How does a small protein grip a surface where greasy side chains lie among charged ones? This site on phosphoadenosine phosphosulfate reductase from Planctomycetota mixes both across helix and loop, and covering nonpolar groups can mean stripping water from their polar neighbours. All structures and binding effects here are predictions and may be mistaken.

The target sequence: MNIEEKLDLEEINRSLAKKESKKRIIWAYETFKEGLFLTTSGGKTSAVLPNLTRDALGFCPPIIFVDTGYFNDCTHNMLKYLKNEGYDIRIYKSSISKKEIEEKYPNWSDPDSNYFNKVVSIIKHGPLNRGFKELKVKAWLGGIMSYETEERKNANFVQYNKGICQVLPILDWDHCKINEYLILNKLPINQNHFDITKGPDQKRECNIWKECGIFRNV

The starting 94-residue minibinder, which is the first lead: DRVLSRSEYLRIVRELRRRTRNPSRRMRDFFRYVEDFINRVYDNGKTITTDVFLYLIQMAQQNFGLNDPDNDDEDDADQAPFILRFTRDYFRRR

The two are predicted to dock like this:
């Protein structure tokens, strides 16, 4: 019997909505134990969730990062920061090099390219799924917030995707809360994060690395 | 690290406002954000250390793009470095 069959997601989501983010993290660990992981993109505010988790649990479960081969130095510097903080970073990569991808799938990153979904599957989804299988992931914590895109407005605190539980402890944080947490804890911000695998529906209006300071008004 | 009162941090912000001339909209938003941040933290029963306050100044300047190469406002370019330097010197002397 998988975890989807054991959990009443509507009741769990109603309960977690009334709780603070640390209690959502505690619930996730009590439910999934050693099957609980974090994921990170190394993005702008990716230092928040690991610190909040360590604060809530007294430790942070391992953190999965998929290195697509297309992240910039700023994102790799965020990962170096996290490693230096003592987080256990588990890196997964495509079996096919960036050079091989570009030779086989020229201009794949254009939004209209017939190759876009195929390449994203190869460099992002494949390695992620391999990591989930190898580590026996039952659930993962993600740092998604509802205000970030129209797509995320309808996200739930807890949901299943292909037998693995996604838990979003800070889903209801706004700009003020995230910035306050970053500043009070002196956490770094990766202002130049760029993710080539985000499609048109997942990208912000202007490239996030160029518009790092503009989100203050949202 | 030292912890100052709400009124002392707000006094520093007022002094910074007084010493900046012709503040741009970005600069005015920066000052308002910093004041609002201080008030929210102390309204919630928390405090701000001087190190956190310096970090607040630094991060707010970046957030509002005061030192951004694409910022065309000449007064921002001239005055943004002053803000951080004044604040750092203020804490060194006190």
């Amino acid at each position: 019997m998988n975890i989807e069959e054991k959990l009443d997601l509507e009741e769990i989501n109603r309960s977690l909505a009334k709780k603070e983010s640390k209690k959502r993290i505690i619930w996730a660990y009590e439910t999934f134990k050693e099957g609980l992981f974090l994921t990170t993109s190394g993005g702008k505010t990716s230092a928040v969730l690991p610190n909040l988790t360590r604060d809530a649990l007294g430790f942070c479960p391992p953190i999965i990062f998929v290195d697509t081969g297309y992240f910039n130095d700023c994102t790799h510097n965020m990962l170096k920061y996290l490693k230096n903080e003592g987080y256990d970073i588990r890196i997964y990569k495509s079996s096919i090099s960036k050079k091989e991808i570009e030779e086989k799938y020229p201009n794949w990153s254009d939004p209209d390219s017939n190759y876009f979904n195929k390449v994203v599957s190869i460099i992002k989804h494949g390695p992620l799924n391999r990591g989930f299988k190898e580590l026996k992931v039952k659930a993962w914590l993600g740092g998604i917030m509802s205000y970030e895109t129209e797509e995320r407005k309808n996200a739930n605190f807890v949901q299943y995707n292909k037998g693995i539980c996604q838990v979003l402890p800070i889903l209801d944080w706004d700009h003020c809360k995230i910035n306050e947490y970053l500043i009070l804890n002196k956490l770094p911000i990766n202002q130049n994060h760029f993710d080539i695998t985000k499609g048109p529906d997942q990208k912000r209006e202007c490239n996030i690395w160029k518009e790092c300071g503009i989100f203050r008004n949202v | 690290d030292r912890v100052l009162s709400r009124s002392e941090y707000l006094r520093i912000v007022r002094e910074l406002r007084r010493r900046t001339r012709n503040p741009s909209r970005r600069m005015r938003d920066f000052f308002r954000y910093v004041e609002d941040f201080i008030n929210r933290v102390y309204d919630n029963g928390k405090t701000i250390t001087t190190d956190v306050f310096l970090y607040l100044i630094q991060m707010a300047q970046q957030n509002f793009g005061l030192n951004d190469p694409d910022n065309d406002d000449e007064d921002d370019a001239d005055q943004a470095p002053f803000i951080l330097r004044f604040t750092r010197d203020y804490f060194r002397r006190r």

## Positions 29 and 37

Does p.Asp29Ala/p.Phe37His weaken the predicted interaction? Yes, greatly, and the start remains the current lead. On binder helix 2, Asp29 forms a salt bridge with target Arg216, while Phe37 lies against target Glu180, Ile183 and Leu184. With the charge removed and the ring made smaller and more polar, the binder cannot be placed reliably. Either swap could be responsible.

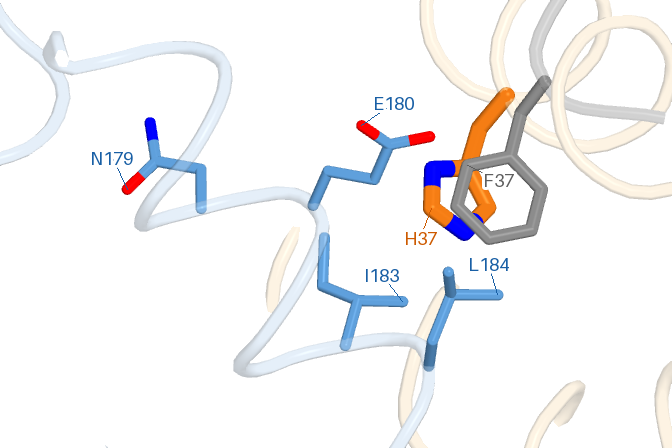
The p.Phe37His swap, with the old side chain gray, the new one orange, and target Asn179, Glu180, Ile183 and Leu184 blue. The close-ups each come from a single predicted structure, whose polar contacts are dashed; a bond that most other predictions lack is treated as absent in the text.

## Positions 37 and 51

In what direction, if any, would p.Phe37Tyr/p.Asp51Phe move predicted binding? Sharply downward, so neither swap is kept. Tyrosine adds a hydroxyl to the ring beside target Ile183 and Leu184, and phenylalanine on binder helix 3 cannot reproduce Asp51's salt bridge to target Lys186. No dependable arrangement emerges to show which matters more.

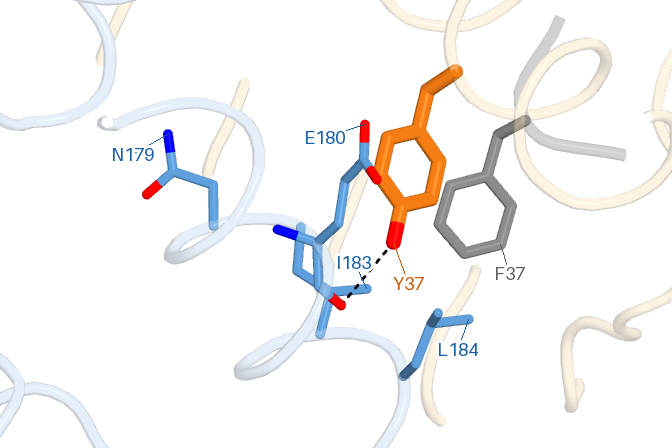
The p.Phe37Tyr swap beside target Asn179, Glu180, Ile183 and Leu184.

## Positions 20 and 63

True or false: p.Thr20Val/p.Asn63Gln would boost computed affinity? False; it stays about level, and the current lead stands. Binder loop position 20 has no lasting contact either way. On helix 3, Asn63 only grazes target residues 214 to 216, whereas the longer glutamine hydrogen-bonds to target Asn207 and Trp209 and rests against the latter. Binder Met59 also reaches target Ile189. The contacts do not explain the lack of gain.

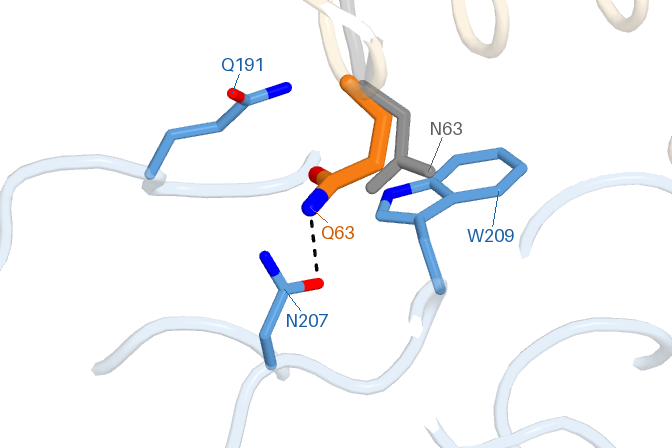
The p.Asn63Gln swap with target Gln191, Asn207 and Trp209.

## Positions 40 and 51

Does p.Arg40Asn/p.Asp51Phe weaken the modelled interaction? Yes, severely, and the design is dropped. On binder helix 2, Arg40 brushes target Cys176 and Glu180, while Asn40 holds no contact. Phe51 merely skims target Lys186, though binder Met59 gains target Ile189. Losing the Asp51 salt bridge may hurt, as may removing a positive charge near Glu180.

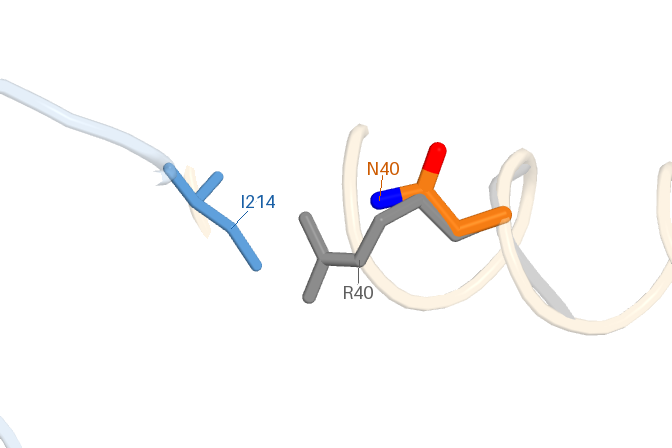
The p.Arg40Asn swap with target Ile214.

## Positions 37 and 64

Which way, if any, would p.Phe37Glu/p.Phe64Leu move predicted binding? Far downward, leaving the current lead in place. The design has no trustworthy bound structure. Phe64, on binder helix 3, has no stable contact to lose, but Glu37 would bring negative charge beside target Glu180 and the nonpolar Ile183 and Leu184, a plausible mismatch.

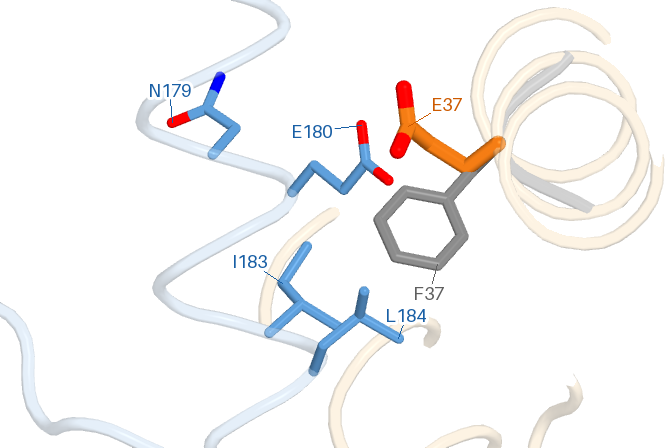
The p.Phe37Glu swap near target Asn179, Glu180, Ile183 and Leu184.

## Positions 37 and 47

True or false: p.Phe37Val/p.Thr47Glu would raise predicted affinity? False; it falls steeply, and both swaps are discarded. Valine keeps target Ile183 but loses Glu180 and Leu184, suggesting that position 37 needs size as well as greasiness. Loop residue 47 grazes target Leu184 before and after. Elsewhere, binder Arg40 gains target Cys176 and a hydrogen bond to the Cys212 backbone, and binder Asn44 hydrogen-bonds to target Glu180, but the Asp51 salt bridge disappears.

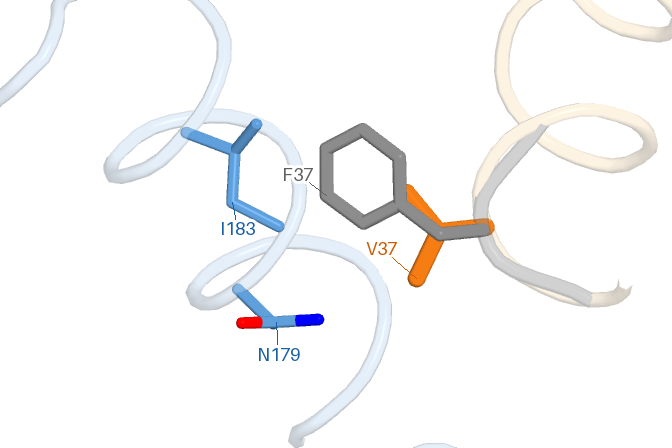
The p.Phe37Val swap with target Asn179 and Ile183.

## Positions 46 and 56

Is p.Lys46His/p.Leu56Phe expected to weaken the interaction? Yes, by a wide margin, so the start still leads. Binder loop residue Lys46 lightly touches target Glu180 and Leu184, and Leu56 on helix 3 sits against target Ile183. A bulky ring at 56 might crowd that spot, but the new complex is too uncertain to tell.

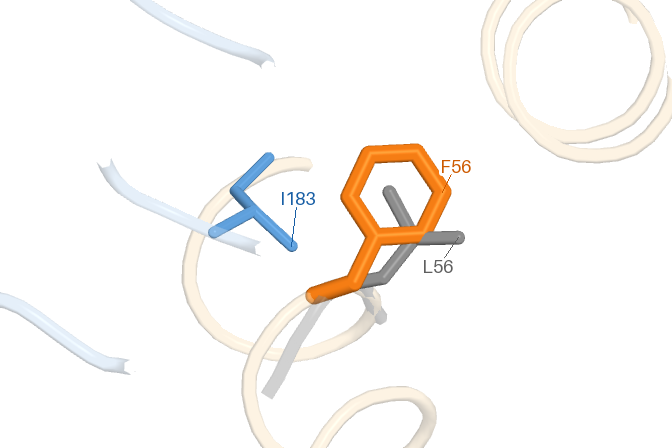
The p.Leu56Phe swap next to target Ile183.

## Positions 59 and 62

In what direction, if any, would p.Met59Phe/p.Gln62Ser move computed binding? Upward, and this design becomes the current lead. On binder helix 3, Met59 contacts target Ile183, whereas Phe59 covers Leu182 as well. Serine gives up Gln62's hydrogen bond to target Gln191 and only brushes Gln191 and Trp209. Broader nonpolar coverage may outweigh that loss, although neither swap is tested alone.

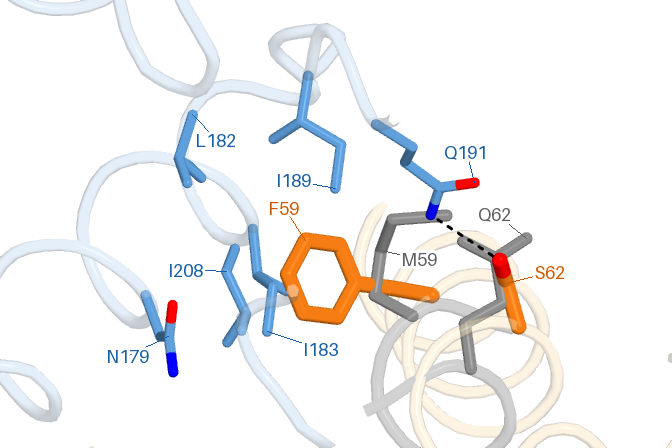
The p.Met59Phe/p.Gln62Ser swaps among target Leu182, Ile183, Ile189 and Gln191.

## Positions 40 and 59

True or false: p.Arg40Glu/p.Phe59Arg would boost modelled affinity? False; it drops heavily, and the current lead holds. Arg40 now rests on target Cys176, and its replacement puts a like charge near target Glu180. Arg59 contacts target Ile189 in place of Leu182 and Ile183, and the binder shifts. Repulsion and lost nonpolar packing could both contribute.

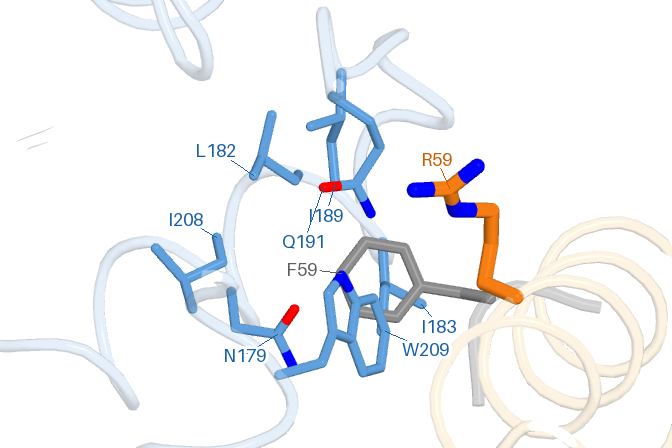
The p.Phe59Arg swap with target Leu182, Ile183, Ile189 and their neighbours.

## Positions 33 and 51

Does p.Tyr33His/p.Asp51Glu weaken the predicted interaction? Yes, and neither swap carries forward. On binder helix 2, Tyr33 leans on target Phe215, and histidine adds Ile214. Glu51 makes a salt bridge with target Lys186, which Asp51 scarcely reaches in the current lead. These apparent gains leave the decline unexplained.

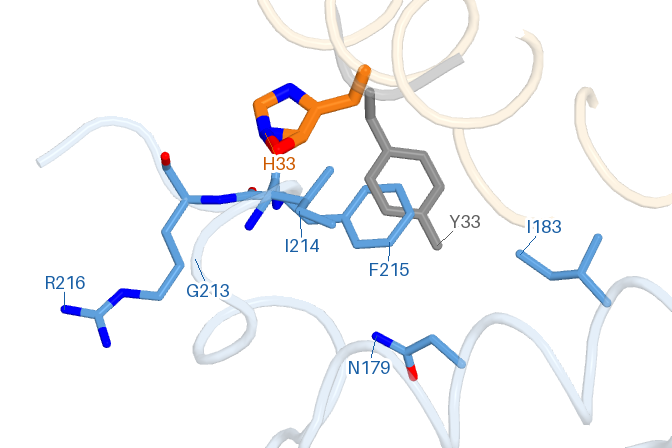
The p.Tyr33His swap with target Asn179, Ile183 and Gly213 through Arg216.

## Positions 37 and 64 revisited

Where, if anywhere, would p.Phe37Tyr/p.Phe64Ile take predicted binding? Far downward, so the design is set aside. Binder Phe64 now contacts target Phe215, so both swaps alter interface rings, and no reliable placement results. Both designs with Tyr37 fare badly, hinting that a hydroxyl fits poorly against target Glu180, Ile183 and Leu184, though each carries another swap.

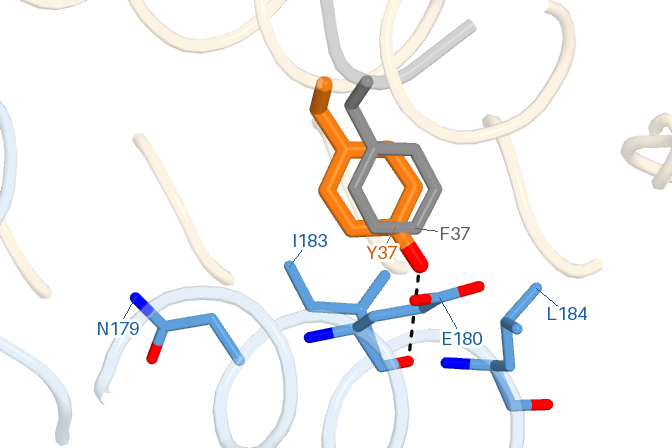
The p.Phe37Tyr swap alongside target Asn179, Glu180, Ile183 and Leu184.

## Positions 1 and 33

True or false: p.Asp1Ser/p.Tyr33Phe would increase computed affinity? True, and both swaps join Phe59 and Ser62 in the current lead. The binder's first residue makes no sustained contact in either form. Without its hydroxyl, the ring at 33 moves from target Phe215 to Ile183. It plausibly helps enclose that nonpolar side chain, though a contribution from Ser1 cannot be excluded.

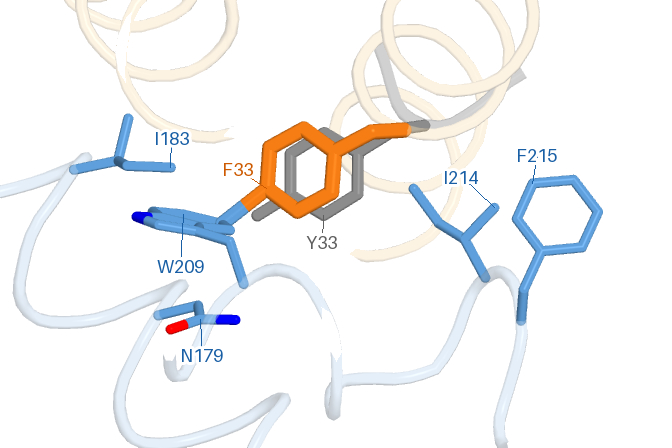
The p.Tyr33Phe swap with target Asn179, Ile183, Trp209, Ile214 and Phe215.

## Positions 56 and 62

Does p.Leu56Ala/p.Ser62Gln weaken the modelled interaction? No, it is essentially unaffected, and the current lead is retained. Alanine nearly loses Leu56's contact with target Ile183. Ser62 hydrogen-bonds to target Gln191 in this lead, whereas glutamine simply rests against it, and binder Phe33 picks up target Phe215. Both positions may be tolerant of these swaps, or the effects may cancel.

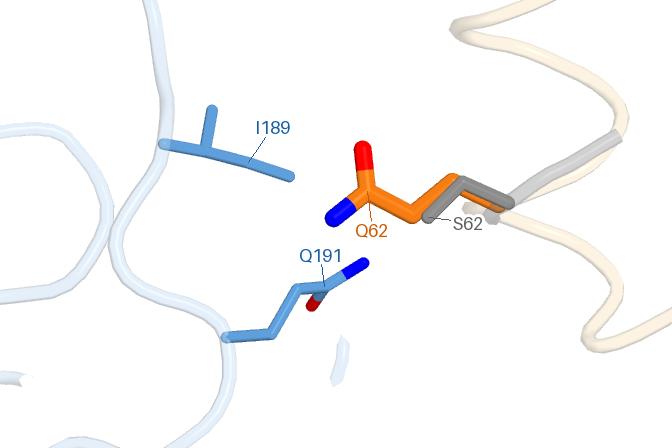
The p.Ser62Gln swap near target Ile189 and Gln191.

## Positions 29 and 32

In what direction, if any, would p.Asp29Tyr/p.Arg32Glu move predicted binding? It stays roughly put, and the swaps are not adopted. Neither helix 2 residue steadily engages the target in the current lead. Afterward the binder shifts and Tyr29 meets target Ile214, while Glu32 remains unengaged. The added nonpolar contact brings no evident net benefit.

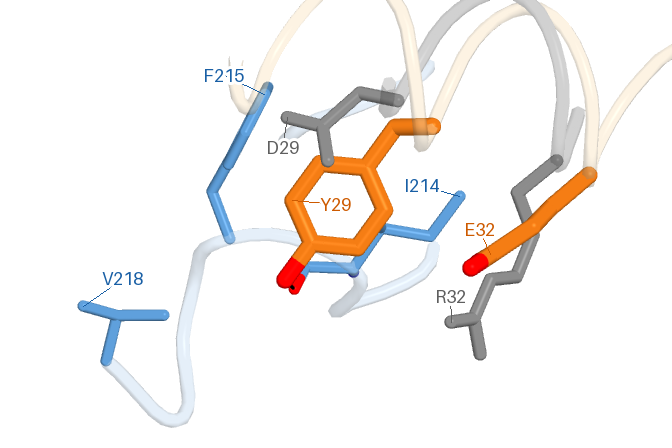
The p.Asp29Tyr/p.Arg32Glu swaps with target Ile214, Phe215 and Val218.

## Positions 29 and 33

True or false: p.Asp29Phe/p.Phe33Ile would boost predicted affinity? False; it plunges, and the current lead stays. Previously unengaged, position 29 now meets target Phe215 and Val218, while residue 33 leaves target Ile183 for Trp209 and Phe215. The binder shifts, its Phe59 gaining target Ile208 and its Phe64 gaining Trp209. Contacts near the target's tail may be a poor substitute for a ring on Ile183.

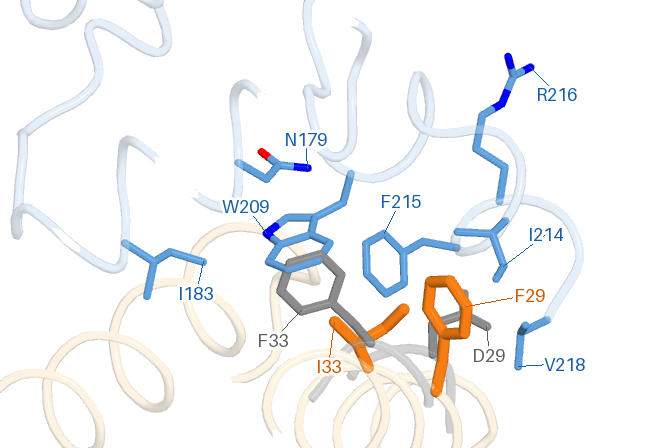
The p.Asp29Phe/p.Phe33Ile swaps among target Ile183, Trp209, Phe215 and Val218.

## The resulting binder

The best design is p.Asp1Ser/p.Tyr33Phe/p.Met59Phe/p.Gln62Ser, which is predicted to bind better than the start and has a confidently modelled interface.

Its sequence: SRVLSRSEYLRIVRELRRRTRNPSRRMRDFFRFVEDFINRVYDNGKTITTDVFLYLIQFAQSNFGLNDPDNDDEDDADQAPFILRFTRDYFRRR

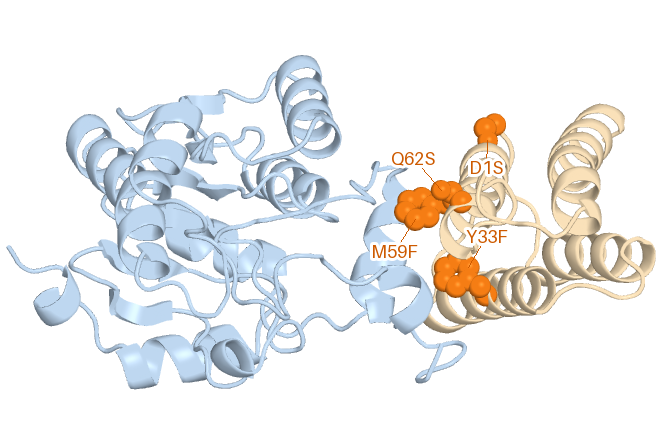
The final complex, with the target pale blue, the binder pale orange and side chains that differ from the start as orange spheres.

## What does this target want?

The predictions favor a nonpolar cluster around target Ile183, built from binder Phe33, Phe37, Val52, Tyr55, Leu56 and Phe59, with Val41 covering target Leu184. Phenylalanine is the favored residue at 33, 37 and 59, the last also reaching target Leu182 and Ile189. Position 56 appears able to take something smaller.

Around the cluster, the favored design uses positive and hydrogen-bonding groups. Binder Arg40 lies on target Cys176, binder Lys46 pairs with target Glu180, and binder Tyr55 and Ser62 hydrogen-bond to the target's Leu187 backbone and Gln191, respectively.

Because every swap comes paired, the cautions are inferences. The predictions discourage smaller or more polar residues at 33 and 37, arginine at 59, phenylalanine at 51 or 56, and removing the positive charge at 40. They give no reason to trade coverage of Ile183 for extra contacts along the target's tail.